Reshaping a minibinder against an ASCH domain protein

The target is an ASCH domain-containing protein from Tessaracoccus, possibly just one domain of it: MGGVDINTFWEHSRNGANLSPLAEWIGQRVRGTVPPPAVAFGQTPAEAEQLARAVLAGQKTTATSMLWQYDDDIPLPEMGDLAIVVDGAGTPRALILTTEVRVVPFSDVDEAHALGESASLEAWRNEQAAAATAADDGNHPLTPDTPMVLERYELLYPVSG

The starting design is a 63-residue minibinder: SAEEALRRLIEVAERRFGADHPLVAQYRESAEALMEKGASEETLEEFARNFRIFLRFEAIRQR

Predicted starting complex, target first:
Amino acid sequence: MGGVDINTFWEHSRNGANLSPLAEWIGQRVRGTVPPPAVAFGQTPAEAEQLARAVLAGQKTTATSMLWQYDDDIPLPEMGDLAIVVDGAGTPRALILTTEVRVVPFSDVDEAHALGESASLEAWRNEQAAAATAADDGNHPLTPDTPMVLERYELLYPVSG
Amino acid sequence: SAEEALRRLIEVAERRFGADHPLVAQYRESAEALMEKGASEETLEEFARNFRIFLRFEAIRQR
Repeated sequence: MGGVDINTFWEHSRNGANLSPLAEWIGQRVRGTVPPPAVAFGQTPAEAEQLARAVLAGQKTTATSMLWQYDDDIPLPEMGDLAIVVDGAGTPRALILTTEVRVVPFSDVDEAHALGESASLEAWRNEQAAAATAADDGNHPLTPDTPMVLERYELLYPVSG
Repeated sequence: SAEEALRRLIEVAERRFGADHPLVAQYRESAEALMEKGASEETLEEFARNFRIFLRFEAIRQR
């Protein structure tokens, strides 16, 4: 995994963060010794680097996927999910908590969600159209009615200072 | 059971990404080690939860 390993990062994050009451409840529930999964945002190491930095800066607080990408094998995200975000080198950088999950039609996605991952609602719409084209094998065009899966995250560690 | 869930997750991961995918191999080895050691049901359930989250991120690669 490169750099600081996941277990070391987890020990630091679970012990060093001033976890909120909700985050503390999550930590108690999992009993602390199994680290959350190491995950990367984006399609490439360069994107993973940029997006991990955006998470750390508080600029990336949301994420989007399309409902058709999920099936019996790949379940929807849930509130309470923990993950360790890695950078482009695979180094753990941030512990995040999923605090909200919504499924809404593409045309109904609000600006507050869009601003958590894009410069504007218009930019967000263009980015989703491009992502849908890249992900689609010709069977899932993006339409105003396409169900979108919206996630909101809280940065638990490092603690902003 | 948590063991049955983990074995199914290994099957899904290998089918979806290939048994030679480095992170899938790491998750398989970790899951197998936990099951061989007789890890508690709670530990196996939490590992399975984490494995599902990993699979989602790898399958979707969202921005």

The binder's third helix lies along the target's Val34 to Phe41 stretch and reaches Tyr70 and the acidic Asp81 and Glu151. Its first helix faces an acidic target loop carrying Asp71 and Asp73, and its tail runs past the target's Gly42. All structures here are models, and the effects on binding are estimates that no experiment has checked. Each mutant is built on, and compared with, the best design so far, called the incumbent.

What does N50L do? The binder's Asn50 hydrogen-bonds to the backbone of the target's Pro35 and rests against Pro36 and Pro37. The swap is predicted to be severely damaging. Leucine touches only the target's Val34, which the binder's Glu46 lets go of. A hydrocarbon side chain cannot make the backbone hydrogen bond, and that loss probably matters.

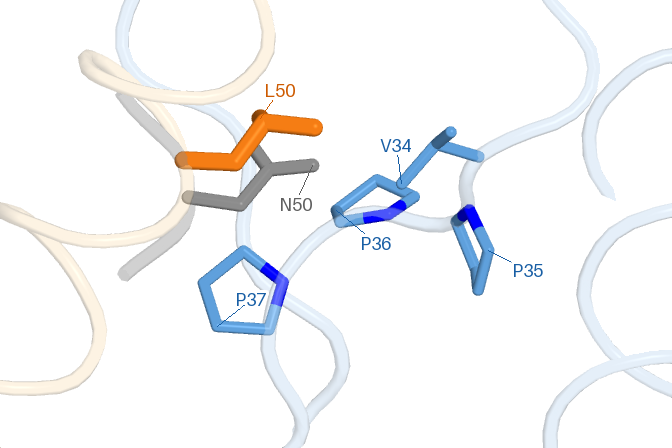
N50L beside target Val34 to Pro37, with the old side chain in gray, the new one in orange and the target in blue. Here and below, any dashes link polar atoms that lie close in one sampled model; the text counts only contacts that most of the models share.

How about R52F, where the binder's arginine leans on the target's Pro75? This one is predicted to be damaging. Phenylalanine leans on the same proline, so the contacts offer no explanation.

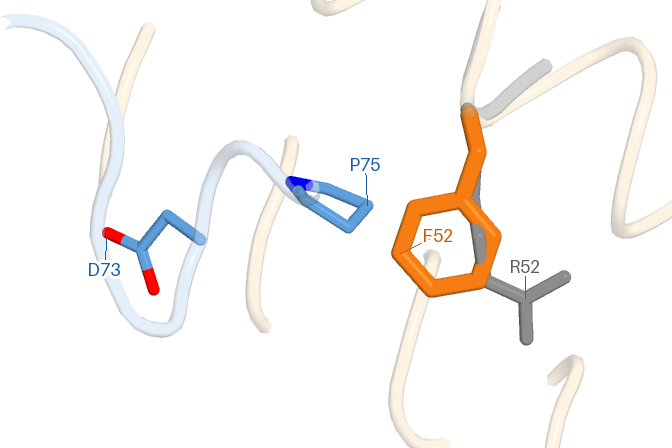
R52F with target Asp73 and Pro75.

What happens with I60E? The binder's Ile60 nestles against the target's Gln69 and Tyr70. The prediction is severe damage. Glutamate sits against the target's Ser65, close to the like charge of Glu151, and the binder shifts, breaking the salt bridges from its Arg49 to Asp81 and its Arg56 to Glu151. Charge repulsion and lost hydrophobic contact are the likely causes.

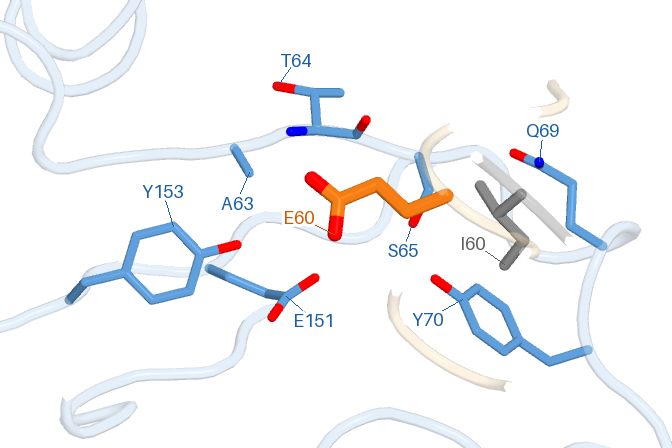
I60E with target Ser65, Gln69, Tyr70 and Glu151.

Does E42N matter? The binder's Glu42 has no lasting contact with the target. The swap is predicted to be tolerated, with no gain. Asparagine also stays clear, and although the binder's Arg49 loses its salt bridge to the target's Asp81, that link seems dispensable.

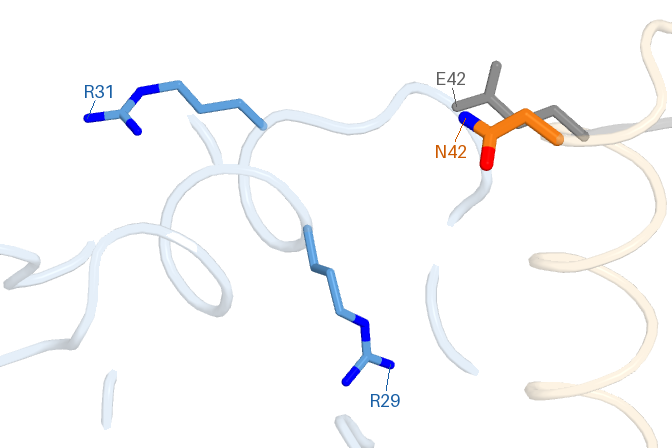
E42N with target Arg29 and Arg31.

What about R49M and I60T together? The binder's Arg49 pairs with the target's Asp81 while pressing against the similarly charged Arg29, and Ile60 lies on Gln69 and Tyr70. The pair is predicted to be damaging. Methionine keeps the Arg29 contact without the salt bridge, while threonine keeps isoleucine's partners and adds Ser65. A smaller, more polar residue may suit position 60 poorly, but the two effects cannot be separated.

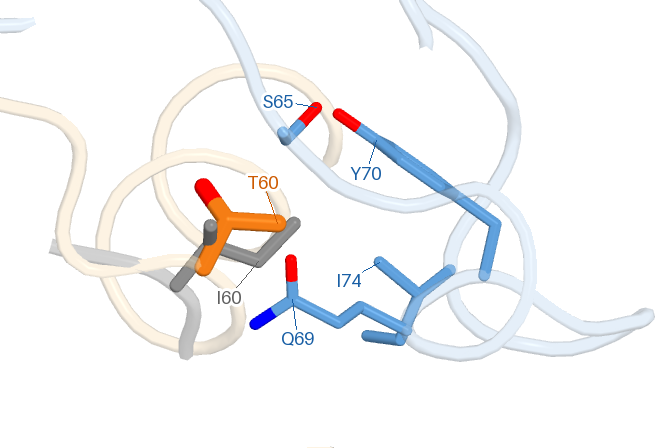
I60T with target Ser65, Gln69 and Tyr70.

And F54W with L55I? The binder's Phe54 only grazes the target's Pro37 and Ala38, and Leu55 just brushes Ile74. This mutant is predicted to be advantageous and becomes the incumbent. Tryptophan extends toward the target's Val39 and isoleucine toward Asp73, both lightly, and the binder's Arg8 gains a salt bridge to Asp73. The edge of the interface may be better filled, though neither swap can take the credit alone.

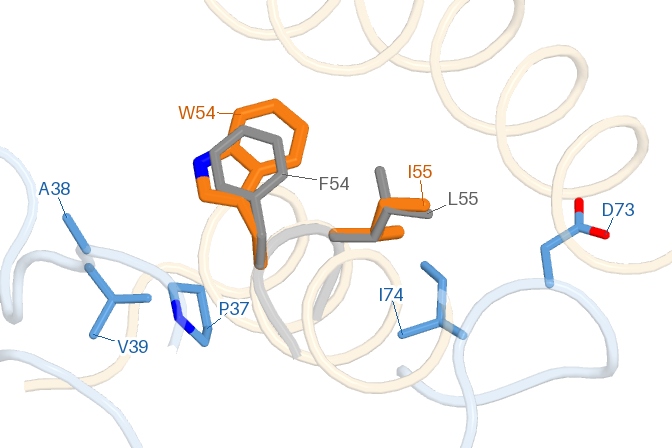
F54W and L55I with target Pro37, Ala38, Val39, Asp73 and Ile74.

Does E4A make a difference, given that the binder's Glu4 sits away from the target? It is predicted to be neutral. Alanine makes no contact either. The binder's Arg8 parts from the target's Asp73 and its Arg52 from Pro75, suggesting that neither contact is essential.

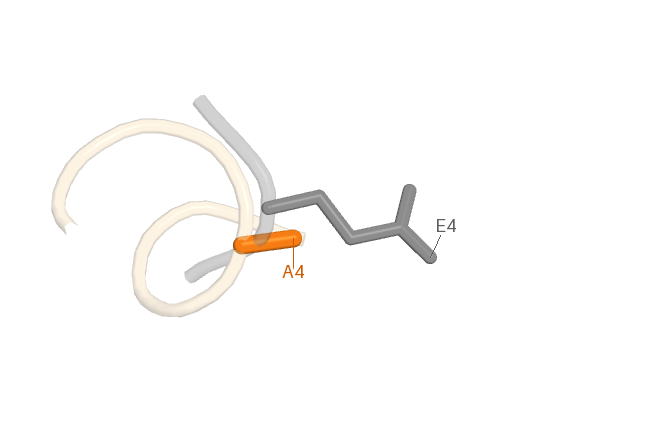
E4A, with no target residue near enough to draw.

What follows from R56A? The binder's Arg56 lies across the target's Tyr70, Ile74 and Pro77 and forms salt bridges with Asp81 and Glu151. The swap is predicted to be damaging. Alanine scarcely reaches Ile74 and Pro75, and new hydrogen bonds from the binder's Gln62 do not make up the difference. Arginine probably fits because its long stem covers hydrophobic surface while its charged tip meets the acids.

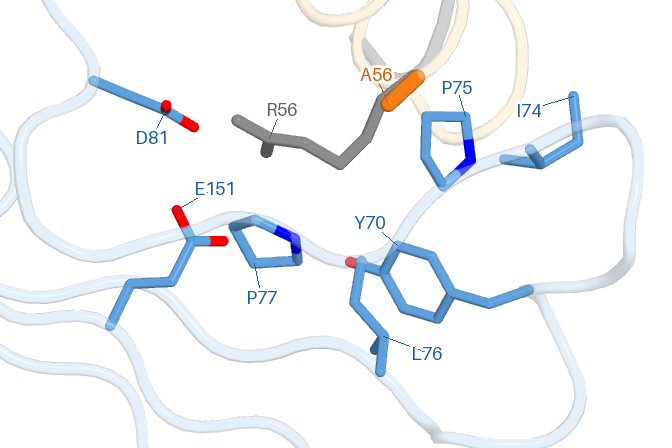
R56A with target Tyr70, Ile74, Pro77, Asp81 and Glu151.

How does R49F fare alongside R63Q? In the incumbent, Arg49 rests against the target's Arg29, and Arg63 has a salt bridge to the target's Glu47 and a hydrogen bond from its own backbone to Lys60. Damage is predicted. Phenylalanine stays on Arg29, and glutamine keeps only the backbone bond. Removing the repulsion at position 49 is apparently not enough, and either swap could be responsible.

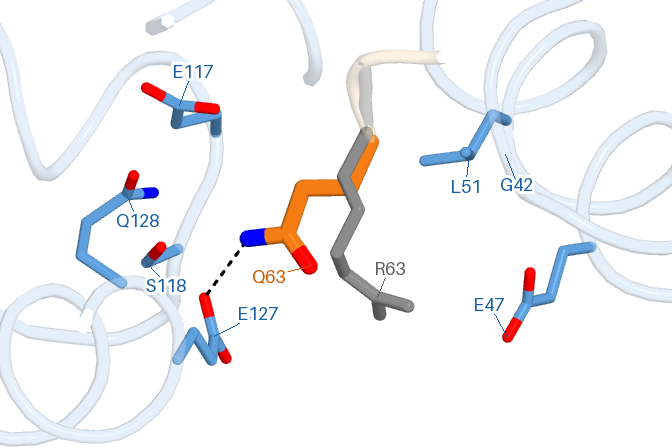
R63Q with target Gly42, Glu47 and Leu51.

What comes of R16Y plus S30T? The binder's Arg16 pairs with the target's Asp71 and Asp73 and touches Ile74, while Ser30 is off the interface. Both together are predicted to be tolerated, leaving the incumbent in place. Tyrosine hydrogen-bonds to Asp71 and lies against Asp73 and Ile74, perhaps compensating for the lost charge. Threonine stays out of contact.

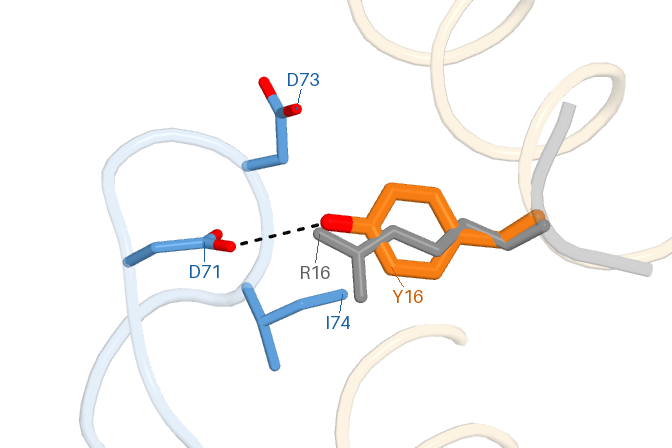
R16Y with target Asp71, Asp73 and Ile74.

What does N50S do? Asn50 still bonds to the backbone of the target's Pro35 and touches Pro36 and Pro37. The swap is predicted to be advantageous, and this mutant takes over as incumbent. Serine keeps the hydrogen bond but gives up the other proline contacts, and the binder's Trp54 now settles onto Pro37. Taken with the leucine result, this suggests that the hydrogen bond matters and that a smaller donor lets the helix seat better.

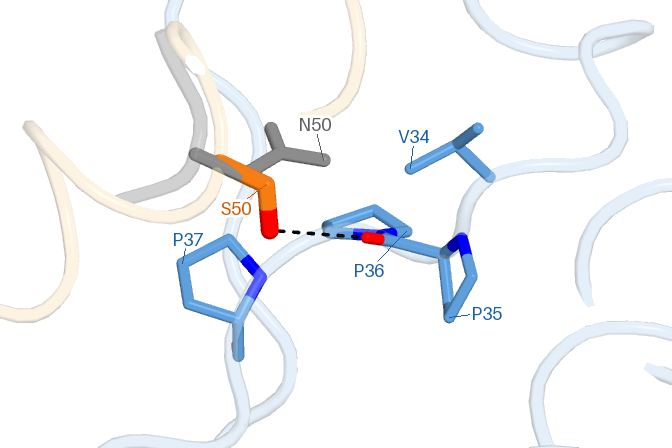
N50S with target Val34 to Pro37.

How about R63Y, at the binder arginine that pairs with the target's Glu47 and bonds through its backbone to Lys60? The predicted effect is neutral. Tyrosine retains the backbone bond and lies against the target's Gly42, Gln43 and Glu47. The salt bridge seems replaceable, at least by a ring that adds surface contact.

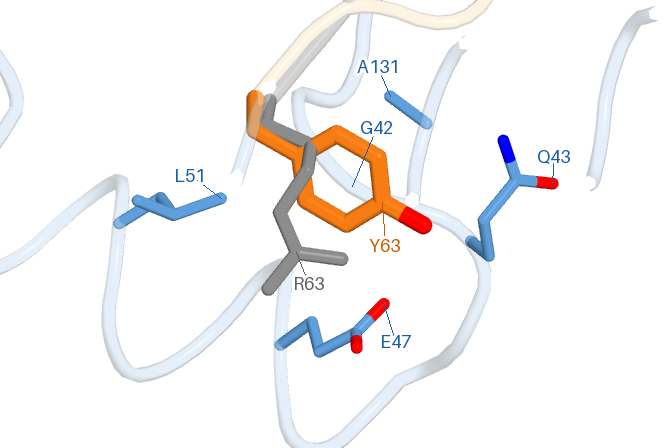
R63Y with target Gly42, Gln43 and Glu47.

What if A25V is combined with F47L? The binder's Ala25 has no stable target contact, and its Phe47 touches the target's Val34. The combination is predicted to be tolerated, without benefit. Valine remains off the interface and leucine still meets Val34, so an aromatic ring appears unnecessary there.

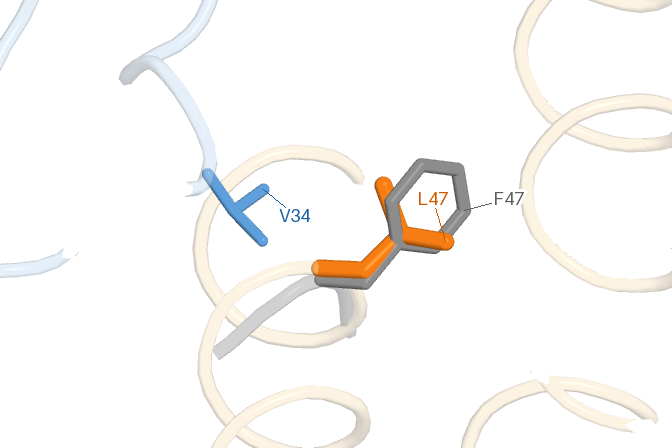
F47L with target Val34.

Where does I60L lead, at the binder position resting on the target's Gln69 and Tyr70? It is predicted to be tolerated, about level with the incumbent. Leucine keeps both partners, though the binder's Trp54 and Gln62 shed some contacts. Unlike glutamate or threonine, it preserves isoleucine's size and hydrophobicity, which is probably what this spot needs.

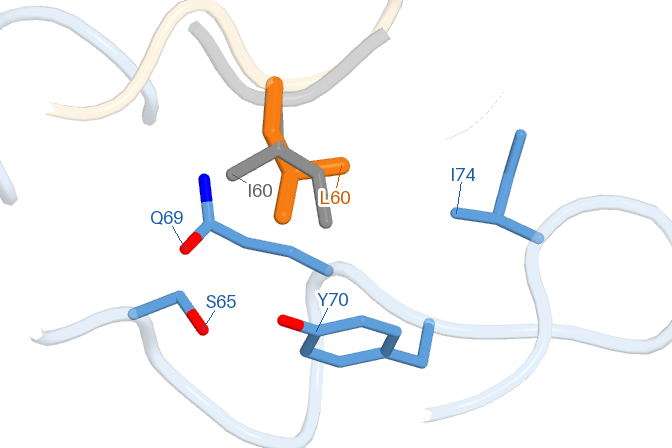
I60L with target Ser65, Gln69 and Tyr70.

What do V12E and Q62S do together? The binder's Val12 touches the target's Asp73. Its Gln62 sits against the target's Thr64 and Ser65 and hydrogen-bonds to Glu151 and the backbones of Gly42 and Thr64. This mutant is predicted to be damaging. Glutamate puts a negative charge beside Asp73, which loses its salt bridge with the binder's Arg15. Serine holds the bonds to the target's backbone but falls short of Glu151. Either change could explain the decline.

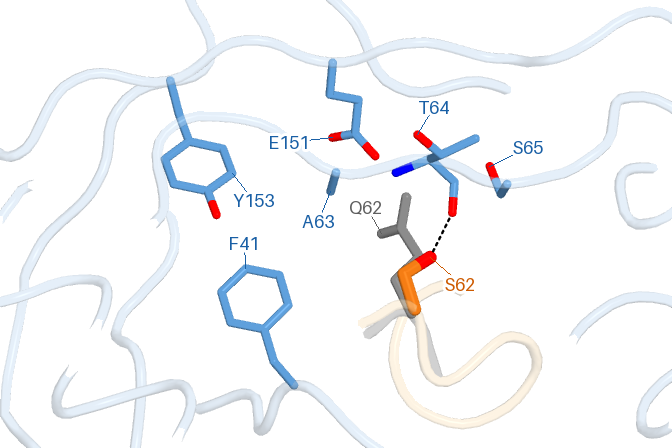
Q62S with target Thr64, Ser65 and Glu151.

What about S30T alone, at a binder position that does not engage the target? No real change is predicted. Threonine makes no lasting contact either, as might be expected of a mild swap away from the interface.

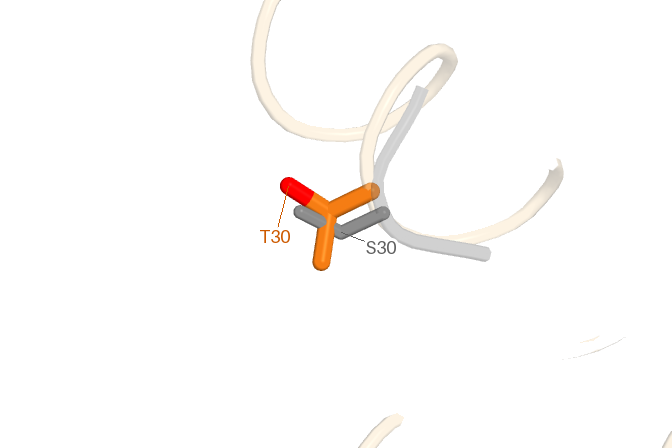
S30T, with no target residue close enough to show.

And Q62H, at the binder glutamine that bonds to the target's Gly42, Thr64 and Glu151? The swap is predicted to be tolerated, with no advantage. Histidine preserves those hydrogen bonds and rests on the target's Phe41 and Ala63 in place of Thr64 and Ser65. Unlike serine, it reaches Glu151, which may be why it can stand in.

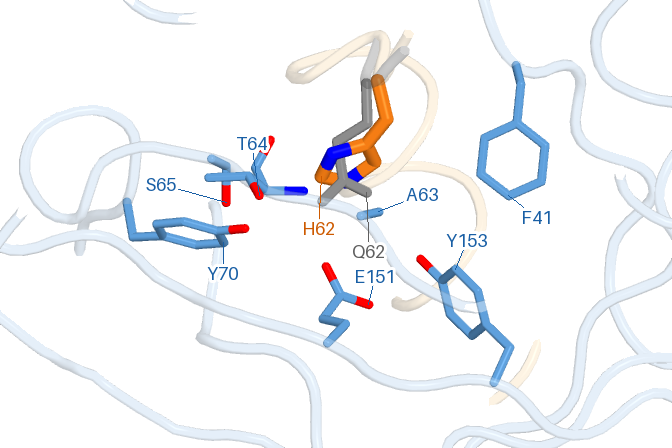
Q62H with target Phe41, Ala63, Thr64 and Glu151.

The best design overall carries N50S, F54W and L55I. It is predicted to bind better than the starting design, and its interface is modeled with confidence: SAEEALRRLIEVAERRFGADHPLVAQYRESAEALMEKGASEETLEEFARSFRIWIRFEAIRQR

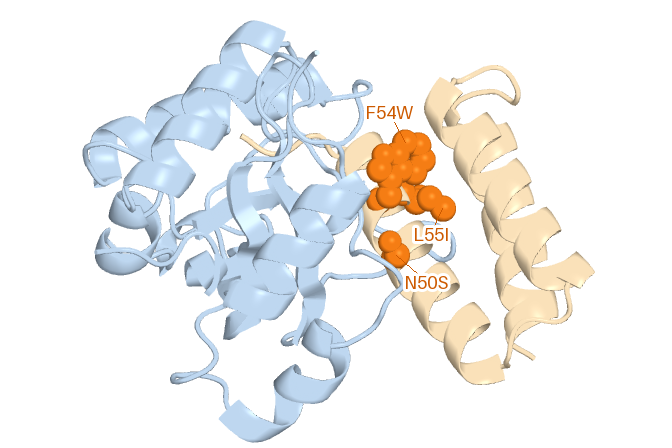
The final complex, with the target in pale blue, the binder in pale orange and the changed side chains as orange spheres.

For this target, the predictions favor an interface carried by the binder's third helix: a small hydrogen-bond donor at position 50 for the backbone of the target's Pro35, arginine at 56 for Asp81 and Glu151, and isoleucine or leucine at 60 against Tyr70. The binder's Trp54 and Ile55 are favored as a pair, while Ile53 and Phe57, never varied, cover the target's Pro37, Val39 and Phe41. In the tail, glutamine or histidine suits position 62, and arginine or tyrosine suits 63. Arginines on the first helix complement the target's acidic loop, though tyrosine can serve at 16.

The predictions argue against leucine at binder position 50, phenylalanine at 52, alanine at 56 and an acid at 60. Glutamate at 12 and hydrophobic replacements for Arg49 also deserve caution, although they appear only in double mutants.